Designing a nanobody against a fish CARD domain

The target is a CARD domain-containing protein from Percomorphaceae, a large group of fishes, and the sequence used here may be just one domain of it. The binding site combines a helical surface, rich in acidic side chains, with the loops at both ends of the chain.

Target sequence: MFDMKGEGDLKKARSGFVGGISEPVVKSLLDKLLEKKVITDSERESVDTKQNREDKARLVIDTVRKKGEAASSDMIEVLCELDPSLCEHLGLE

Starting nanobody: EVQLVESGGGLVQTGDSLRLSCAASGSTSIFLQAAWFRQAPGKQRELVARVSLSGNTDYADFAKVRFTISRDTAKQTVYLQMSSLRPEDTAVYYCAVANSRQDYWGQGTQVTVSS

A model of the two together, with the target as the first chain:
């Protein structure tokens, strides 16, 4: 049967996500997460203040993970839509 | 709400081919996994094939040579191409898809293979 994915899976994938995600994909991820109300405008703004791609990636994955299983599952779905190759590499599909 | 509609089943002869289709409607979600299962009378439902969003496939032993799963993400459709059909392939075939949270199942389509 199918395996559900959530916060623990994001935790395992954290370093690979930080190292592998591009800045354009981070931007698209933030847009989608805001649209789905997974993150707030304030949280989006906080990520946008980071100077480099890795710090943006760290903040977004940590912000979403701290919100729990539902938020984490939403992020996984969005990431896999935006970057199927990274999603596969991280074991999130 | 997601609805899955299977089609392409029917009565065929040993050695025939069939293509099953499964159309997903009512969803804006991307499905991370898609699969076909089958259930013959008196038997447990069993995996036939699955395909991930990235294109990785997994087949049951009985299907490895004769069946091909594919998907068209733009049309939100999943296919099962079945070749060299045998009477033992007679079953109800179910389409299933999953996102990160839950799976969805079709109502099934009957495939009957006569001698």
């Amino acid at each position: 049967m199918f395996d559900m994915k959530g916060e623990g899976d994001l935790k395992k994938a954290r370093s690979g996500f930080v190292g592998g995600i591009s800045e354009p994909v981070v931007k698209s991820l933030l847009d989608k997460l805001l649209e789905k109300k997974v993150i707030t405008d304030s949280e989006r703004e906080s990520v946008d203040t980071k100077q480099n791609r890795e710090d943006k990636a760290r903040l977004v994955i940590d912000t979403v993970r701290k919100k729990g299983e539902a938020a984490s599952s939403d992020m996984i779905e969005v990431l896999c839509e935006l970057d199927p190759s990274l999603c596969e590499h991280l074991g999130l599909e | 709400e997601v609805q899955l509609v299977e089609s392409g089943g029917g009565l065929v002869q040993t050695g025939d081919s069939l293509r099953l289709s499964c159309a997903a409607s009512g969803s804006t979600s991307i499905f991370l996994q898609a699969a076909w299962f089958r259930q013959a009378p008196g038997k447990q439902r069993e995996l036939v094939a699955r395909v991930s969003l990235s294109g990785n496939t997994d087949y049951a032993d009985f299907a490895k040579v004769r069946f091909t799963i594919s998907r068209d993400t733009a049309k939100q459709t999943v296919y099962l191409q079945m070749s060299s059909l045998r009477p033992e392939d007679t079953a109800v075939y179910y389409c299933a898809v999953a996102n990160s949270r839950q799976d969805y199942w079709g109502q099934g389509t009957q495939v009957t293979v006569s001698s």

Residues are numbered sequentially along each chain, with no antibody numbering scheme. All structures and outcomes here are computed, with each mutation's effect inferred from a model's assessment of the interface rather than measured. Every step mutates the working design, the best nanobody so far, and is compared with it.

Step 1. Ser52→Phe puts an aromatic ring in CDR2, where the serine hydrogen-bonds to Glu93, the target's C-terminal residue. In this variant, the predicted interaction with the target is greatly weakened. The model cannot place the nanobody reliably, so there are no new contacts to read. The ring may fit poorly among its present neighbors, and the starting design stays.

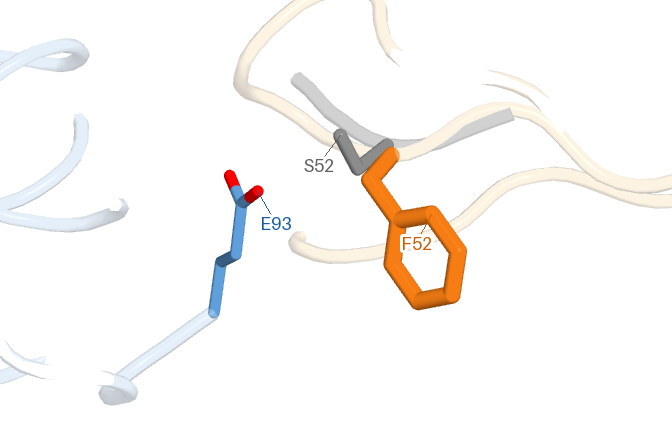
Ser52→Phe is laid onto the earlier pose beside target Glu93, with the old side chain gray, the new one orange and target residues blue. Each close-up shows one of several predicted models, with close polar atoms joined by dashes; the text follows the consensus of the predictions, so the two can differ.

Step 2. Asn56→Asp/Arg101→Gln changes two polar contacts. Asn56 in CDR2 hydrogen-bonds to target Glu88, while Arg101 in CDR3 forms a salt bridge with target Asp74 and a hydrogen bond to the backbone of Ala70. The working design is predicted to remain the better binder by far, and the variant has no trustworthy pose. Adding a negative charge and removing a positive one could each hurt against this acidic surface.

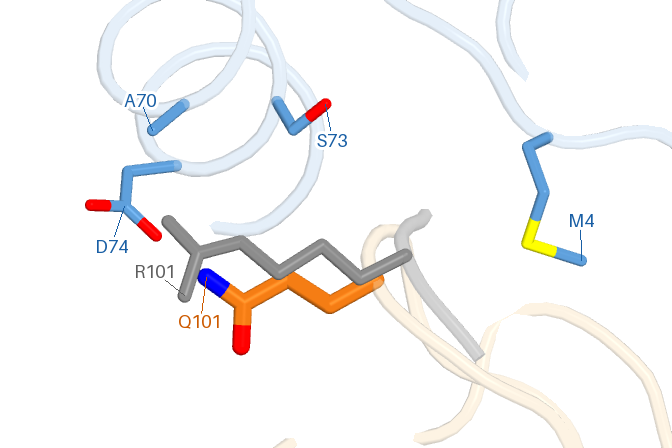
Arg101→Gln is laid onto the earlier pose, with target Met4, Ala70, Ser73 and Asp74.

Step 3. Ser52→Phe/Leu53→Val alters neighbors in CDR2 that touch target Glu93 and Cys80, respectively. For predicted binding, the pair is beneficial and becomes the working design. Both new side chains lie against Glu93, and framework Phe37 gains a contact with target Phe2. Since Phe52 alone fared so badly, the valine makes the difference, perhaps by giving the loop room to settle with the ring in place. Whether valine would help alone is untested.

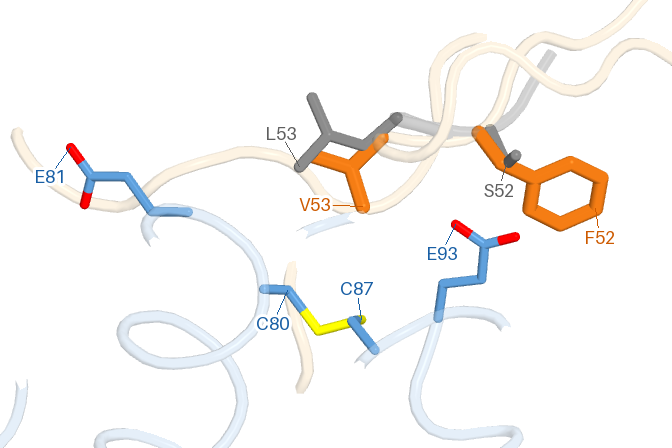
Leu53→Val and Ser52→Phe are shown with target Cys80, Glu81, Cys87 and Glu93.

Step 4. Ser100→Ala removes a hydroxyl from CDR3. The serine sits among target Lys5, Ser73 and Glu77, making hydrogen bonds through both its backbone and its side chain. The modelled interaction is strengthened, and the alanine is carried forward. It keeps the backbone bonds to Lys5 and Glu77 and still nestles against Ser73 and Glu77. The hydroxyl's bonds may not have repaid the cost of burying a polar group.

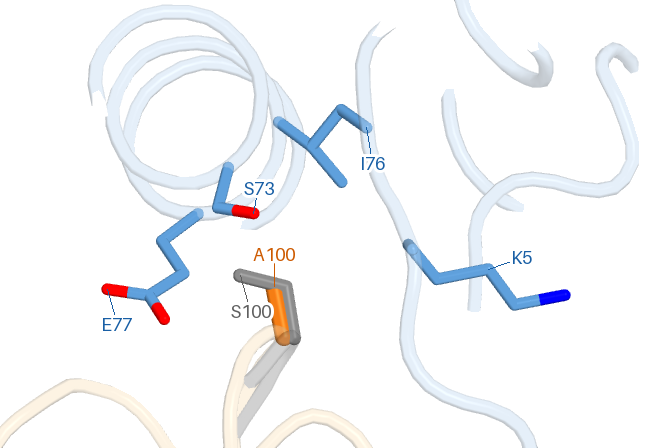
Ser100→Ala is shown with target Lys5, Ser73, Ile76 and Glu77.

Step 5. Leu32→Gln makes a CDR1 side chain polar where it rests against target Cys80 and Glu93. The working design is expected to bind far better than this variant, so leucine stays. Glutamine keeps the Cys80 contact and hydrogen-bonds to the backbone of target Leu92, but the nanobody's Val53 loses its backbone bond to Glu93 and Arg101 leaves target Ser73. The new bond seems a poor trade for leucine's nonpolar fit.

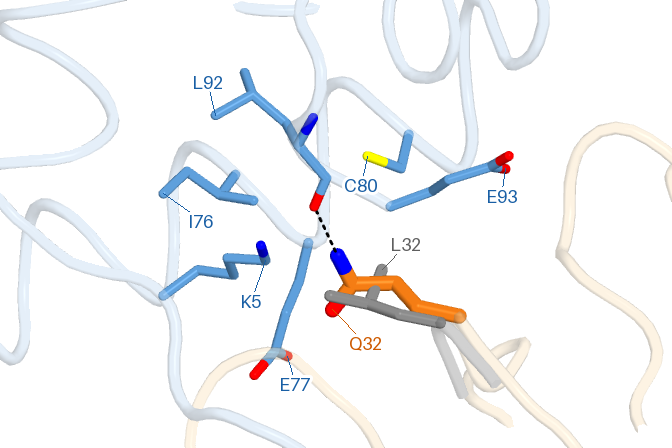
Leu32→Gln is shown with target Lys5, Ile76, Glu77, Cys80, Leu92 and Glu93.

Step 6. Leu32→Phe offers a larger hydrophobic group to the same spot by target Cys80 and Glu93. The mutation is predicted to be strongly detrimental to binding and is dropped. The ring reaches more of the target, adding Lys5, Ile76 and Glu77, yet Val53 again loses its backbone bond to Glu93. Together with the glutamine result, this suggests that position 32 needs leucine's shape as well as its greasiness.

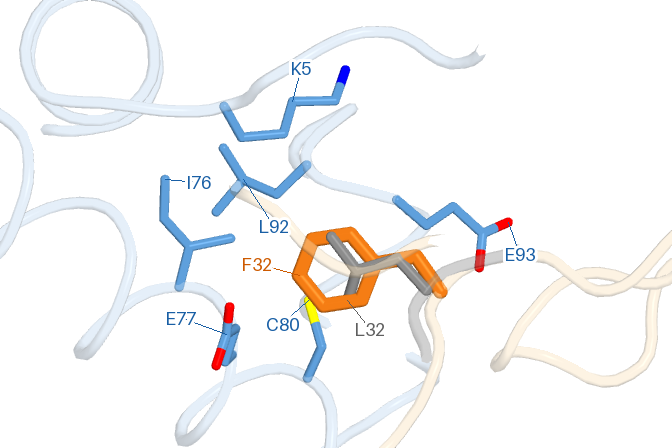
Leu32→Phe is shown with target Lys5, Ile76, Glu77, Cys80, Leu92 and Glu93.

Step 7. Phe52→Arg replaces the ring lying against target Glu93 with a long, positively charged side chain. The predicted interaction is essentially preserved, and the working design keeps its phenylalanine. Arginine touches Glu93 without forming a salt bridge, while Val53 picks up target Cys80. The position apparently does not require a ring, and a nearby opposite charge brings no automatic reward.

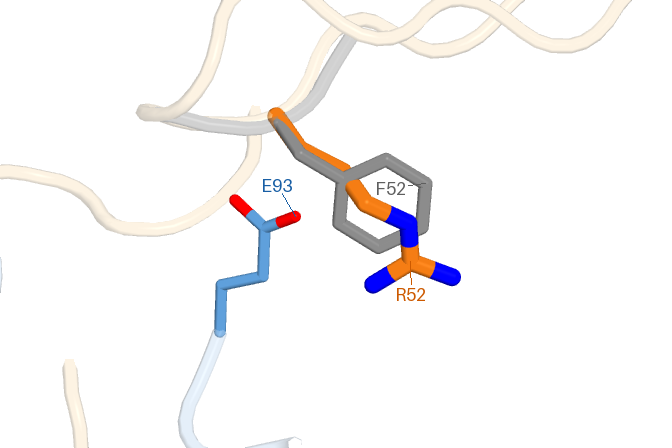
Phe52→Arg is shown with target Glu93.

Step 8. Ile30→Leu/Val53→Thr makes two conservative swaps. Ile30 in CDR1 touches target Glu81, and Val53 lies against target Glu93 and bonds to it through the backbone. The working design remains much the better binder in the prediction. Leu30 still meets Glu81, but Thr53 trades its Glu93 contacts for target Cys80. Either the altered branching at 30 or the new hydroxyl at 53 could be responsible.

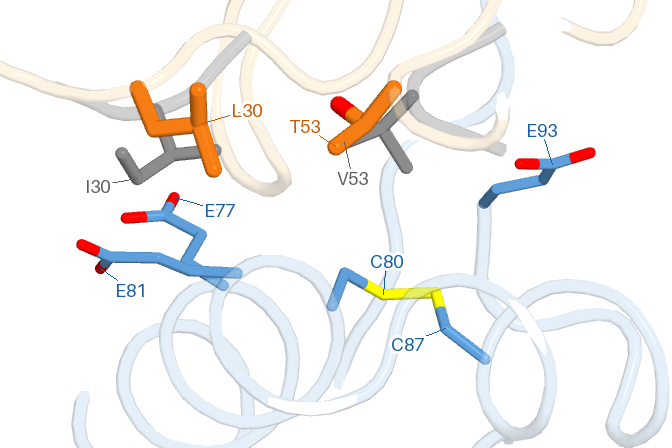
Val53→Thr and Ile30→Leu are shown with target Glu77, Cys80, Glu81, Cys87 and Glu93.

Step 9. Phe52→Trp/Ala100→Tyr enlarges the residue beside target Glu93 and the one tucked among target Lys5, Ser73 and Glu77. For computed binding, the pair is highly detrimental and is discarded. No dependable pose emerges. Tyrosine is probably hard to fit where the backbone runs so close to the target, though tryptophan may contribute too.

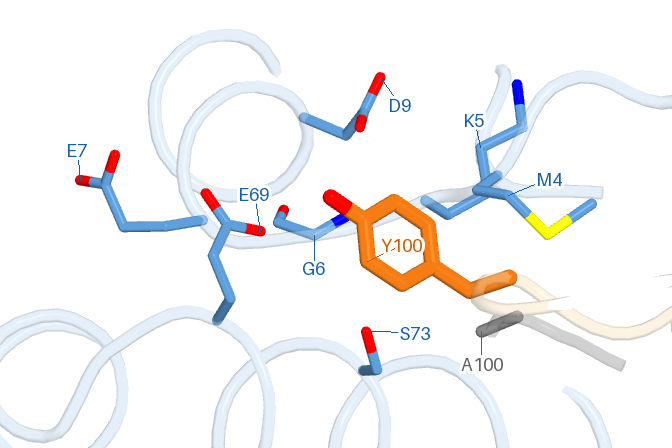
Ala100→Tyr is laid onto the earlier pose, with target Met4, Lys5, Gly6, Glu7, Asp9, Glu69 and Ser73.

Step 10. Gln33→Arg/Ser54→Phe changes a CDR1 residue that touches target Phe2 and a CDR2 serine that touches target Glu88 and hydrogen-bonds to Glu93. The predicted interaction is sharply weakened, so neither is kept. The model settles on no clear arrangement. Phenylalanine cannot supply the serine's side-chain bond, and arginine puts a charge near a hydrophobic ring, so both are plausible causes.

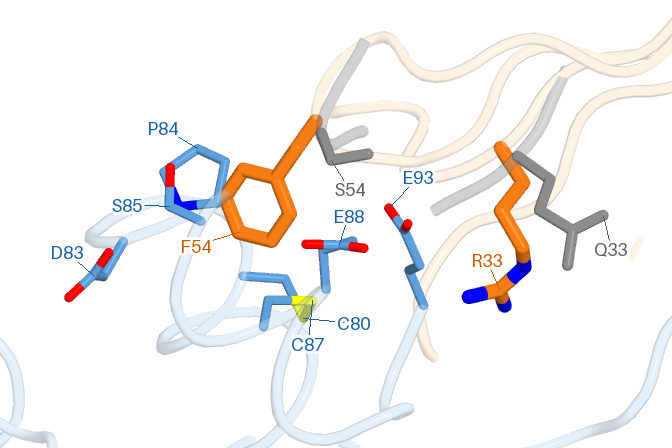
Gln33→Arg and Ser54→Phe are laid onto the earlier pose, with target Cys80, Asp83, Pro84, Ser85, Cys87, Glu88 and Glu93.

Step 11. Ala96→Met/Gln102→Glu acts on CDR3, where the alanine touches target Phe2 and the glutamine only grazes target Met4. The working design is expected to be the far stronger binder and stays. The variant's placement is too uncertain to interpret. Methionine might fill space that Phe2 needs, but the added negative charge cannot be ruled out.

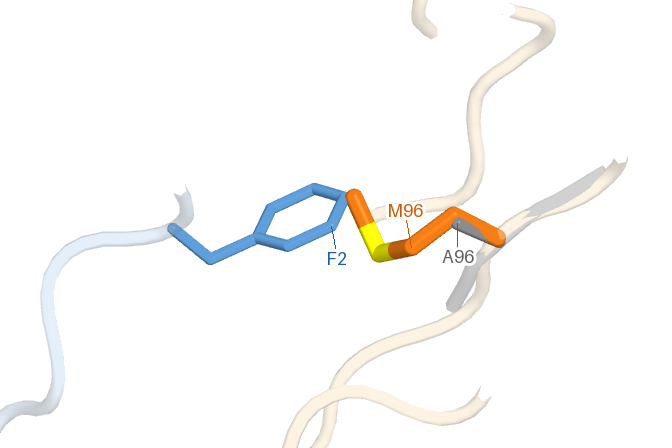
Ala96→Met is laid onto the earlier pose beside target Phe2.

Step 12. Ala34→Lys/Asp103→Glu pairs a CDR1 position that has no consistent target contact with a CDR3 residue that rests on target Phe2. The mutations are predicted to benefit binding, and both join the working design. Glu103 keeps the Phe2 contact and adds a hydrogen bond to its backbone, while Val53 gains target Cys80 and Ala100 gains target Lys5. Glutamate's longer reach is a tempting explanation. Lys34 makes no lasting contact, but it could act indirectly, so the credit belongs to the pair.

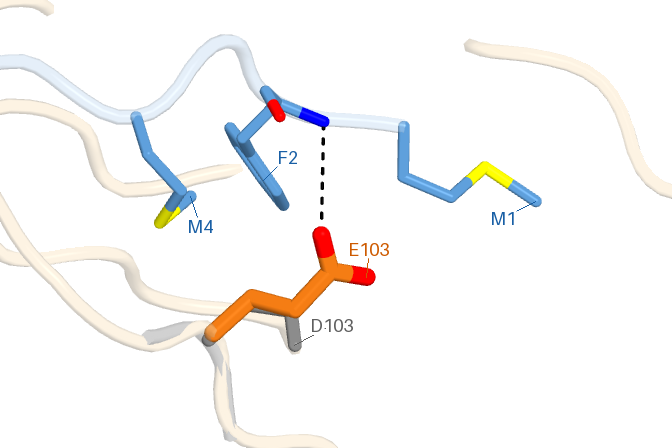
Asp103→Glu is shown with target Met1, Phe2 and Met4.

Step 13. Ser54→Gln/Glu103→Leu replaces the serine bonded to target Glu93 and the glutamate bonded to the backbone of target Phe2. The modelled interaction is much weaker, and the pair is dropped. Gln54 leaves Glu93, touching target Pro84 and Glu88 and hydrogen-bonding to Ser85. Leu103 meets Phe2 without the bond, and the nanobody's Ala96 and Ala100 lose Phe2 and Lys5, respectively. The grip on both ends of the target appears to loosen.

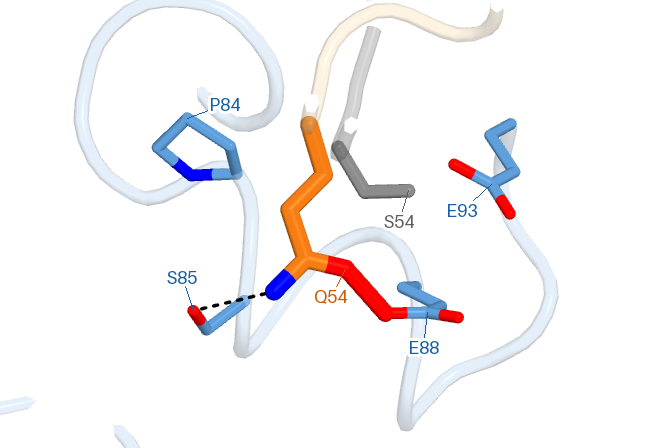
Ser54→Gln is shown with target Pro84, Ser85, Glu88 and Glu93.

Step 14. Phe52→Tyr/Ala100→Asn adds polar groups beside target Glu93 and among target Lys5, Ser73 and Glu77. The working design is predicted to bind much better and is retained. Tyr52 still touches Glu93, and Asn100 hydrogen-bonds to the backbones of Lys5 and Ser73. Elsewhere, Ile30 loses target Glu77, Leu32 loses Glu93, and Ser54 loses its backbone bond to Glu93. One or both larger side chains may be nudging the loops out of position.

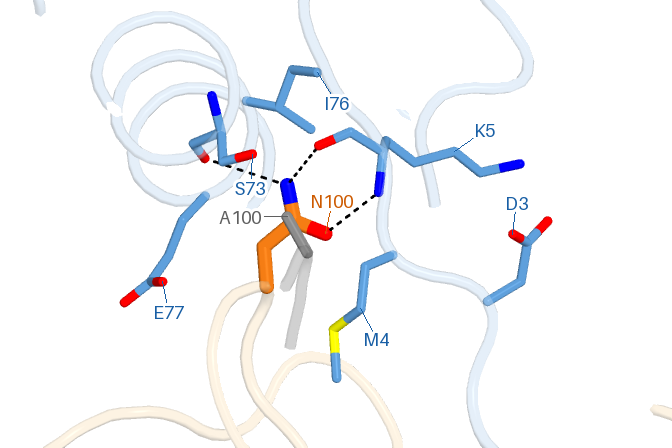
Ala100→Asn is shown with target Asp3, Met4, Lys5, Ser73, Ile76 and Glu77.

Step 15. Ile30→His/Ala100→Asp changes two nonpolar residues that both touch target Glu77, with the isoleucine also reaching Glu81. The computed effect on binding is severely detrimental, and neither mutation is kept. The model finds no convincing complex. Aspartate would bring a negative charge close to Glu77, a likely penalty, although the histidine's share is unknown.

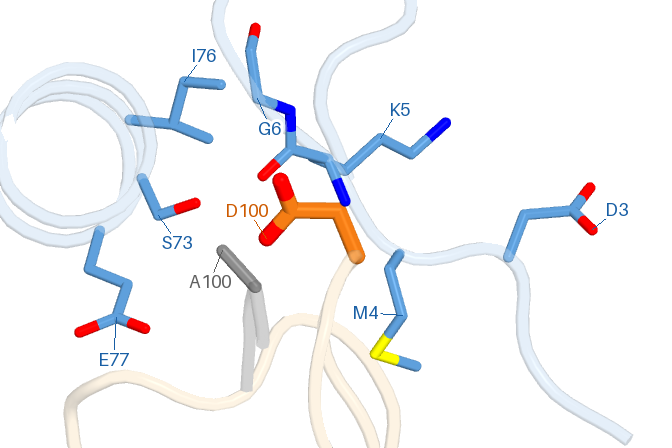
Ala100→Asp is laid onto the earlier pose, with target Asp3, Met4, Lys5, Gly6, Ser73, Ile76 and Glu77.

Step 16. Ile30→Leu/Ser54→Ala reshapes the side chain against target Glu77 and Glu81 and removes the hydroxyl bonded to target Glu93. The predicted interaction is greatly weakened, leaving the working design unchanged. There is no reliable pose to inspect. Losing the serine's bond would fit the other results at 54, but Leu30 also appeared in the poor variant of step 8, so the blame cannot be assigned.

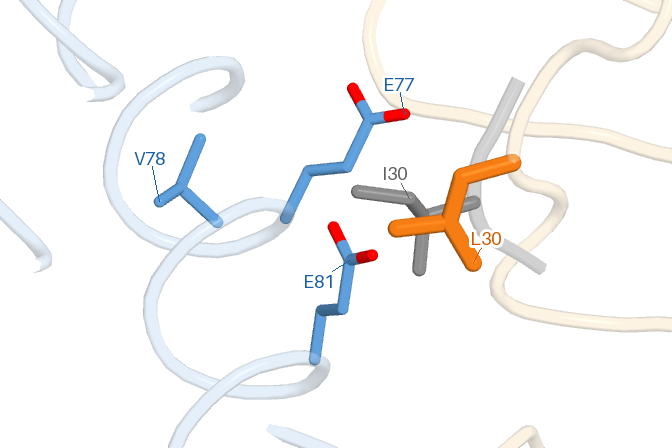
Ile30→Leu is shown with target Glu77, Val78 and Glu81.

Step 17. Arg101→Ile puts a branched hydrocarbon in place of the residue that touches target Ser73, bonds to the backbone of Ala70 and forms a salt bridge with Asp74. The working design is expected to stay far ahead as a binder. Isoleucine only brushes target Met4, Lys5, Ser73 and Glu77. This single mutation shows that the position matters, probably because arginine has both the reach and the charge to engage Asp74.

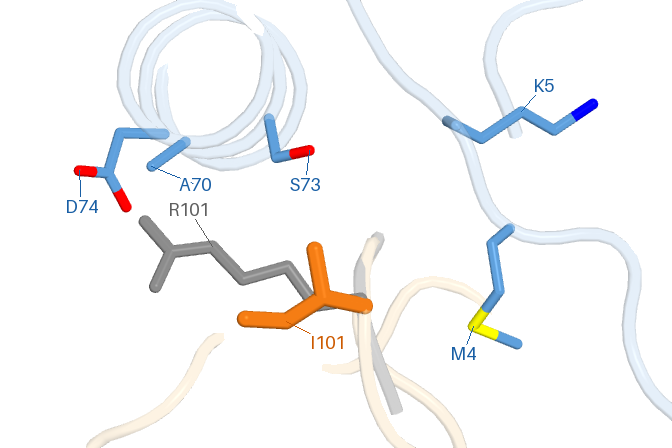
Arg101→Ile is shown with target Met4, Lys5, Ala70, Ser73 and Asp74.

The best design overall is the one from step 12, carrying Ala34→Lys/Ser52→Phe/Leu53→Val/Ser100→Ala/Asp103→Glu. It is predicted to bind far better than the starting nanobody, and its interface is modelled with confidence.

Final nanobody: EVQLVESGGGLVQTGDSLRLSCAASGSTSIFLQKAWFRQAPGKQRELVARVFVSGNTDYADFAKVRFTISRDTAKQTVYLQMSSLRPEDTAVYYCAVANARQEYWGQGTQVTVSS

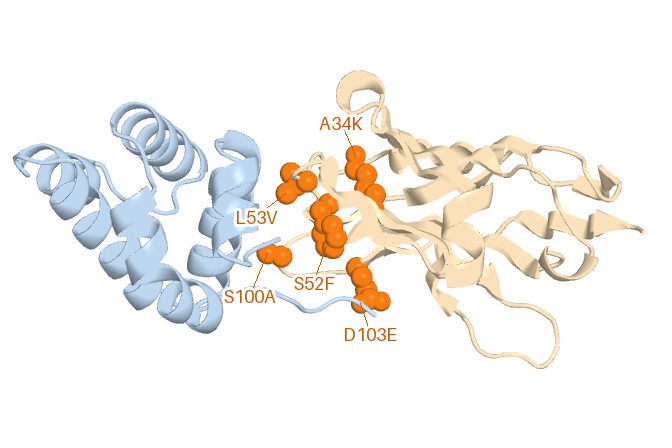
The whole final complex is shown with the target pale blue, the nanobody pale orange and the side chains that differ from the start as orange spheres.

The predictions favor a binder that holds both ends of the target chain along with the helical surface. At the N-terminus, target Phe2 is surrounded by the nanobody's Gln33, Phe37 and small alanines at 35, 96 and 98, while Trp105 and Phe37 meet target Met1. Glutamate at 103, favored together with Lys34, adds a bond to the Phe2 backbone.

Along the helix, the best-supported preferences are arginine at 101 for target Asp74, a small nonpolar alanine at 100 with its backbone bonded to target Lys5 and Glu77, and leucine at 32 against target Cys80. Near the C-terminus, the predictions favor valine at 53 alongside phenylalanine at 52, where arginine does about as well. Ser54, bonded to target Glu93, and Ile30, against target Glu77 and Glu81, also look worth keeping, though they were only changed in pairs.

The changes to avoid, by these predictions, are removing Arg101, putting glutamine or phenylalanine at 32, and placing Phe52 next to Leu53. Larger or charged residues at 100 and extra bulk around target Phe2 are also suspect, on evidence from paired mutations. At this site, a snug fit appears to matter more than how much of the target a side chain touches.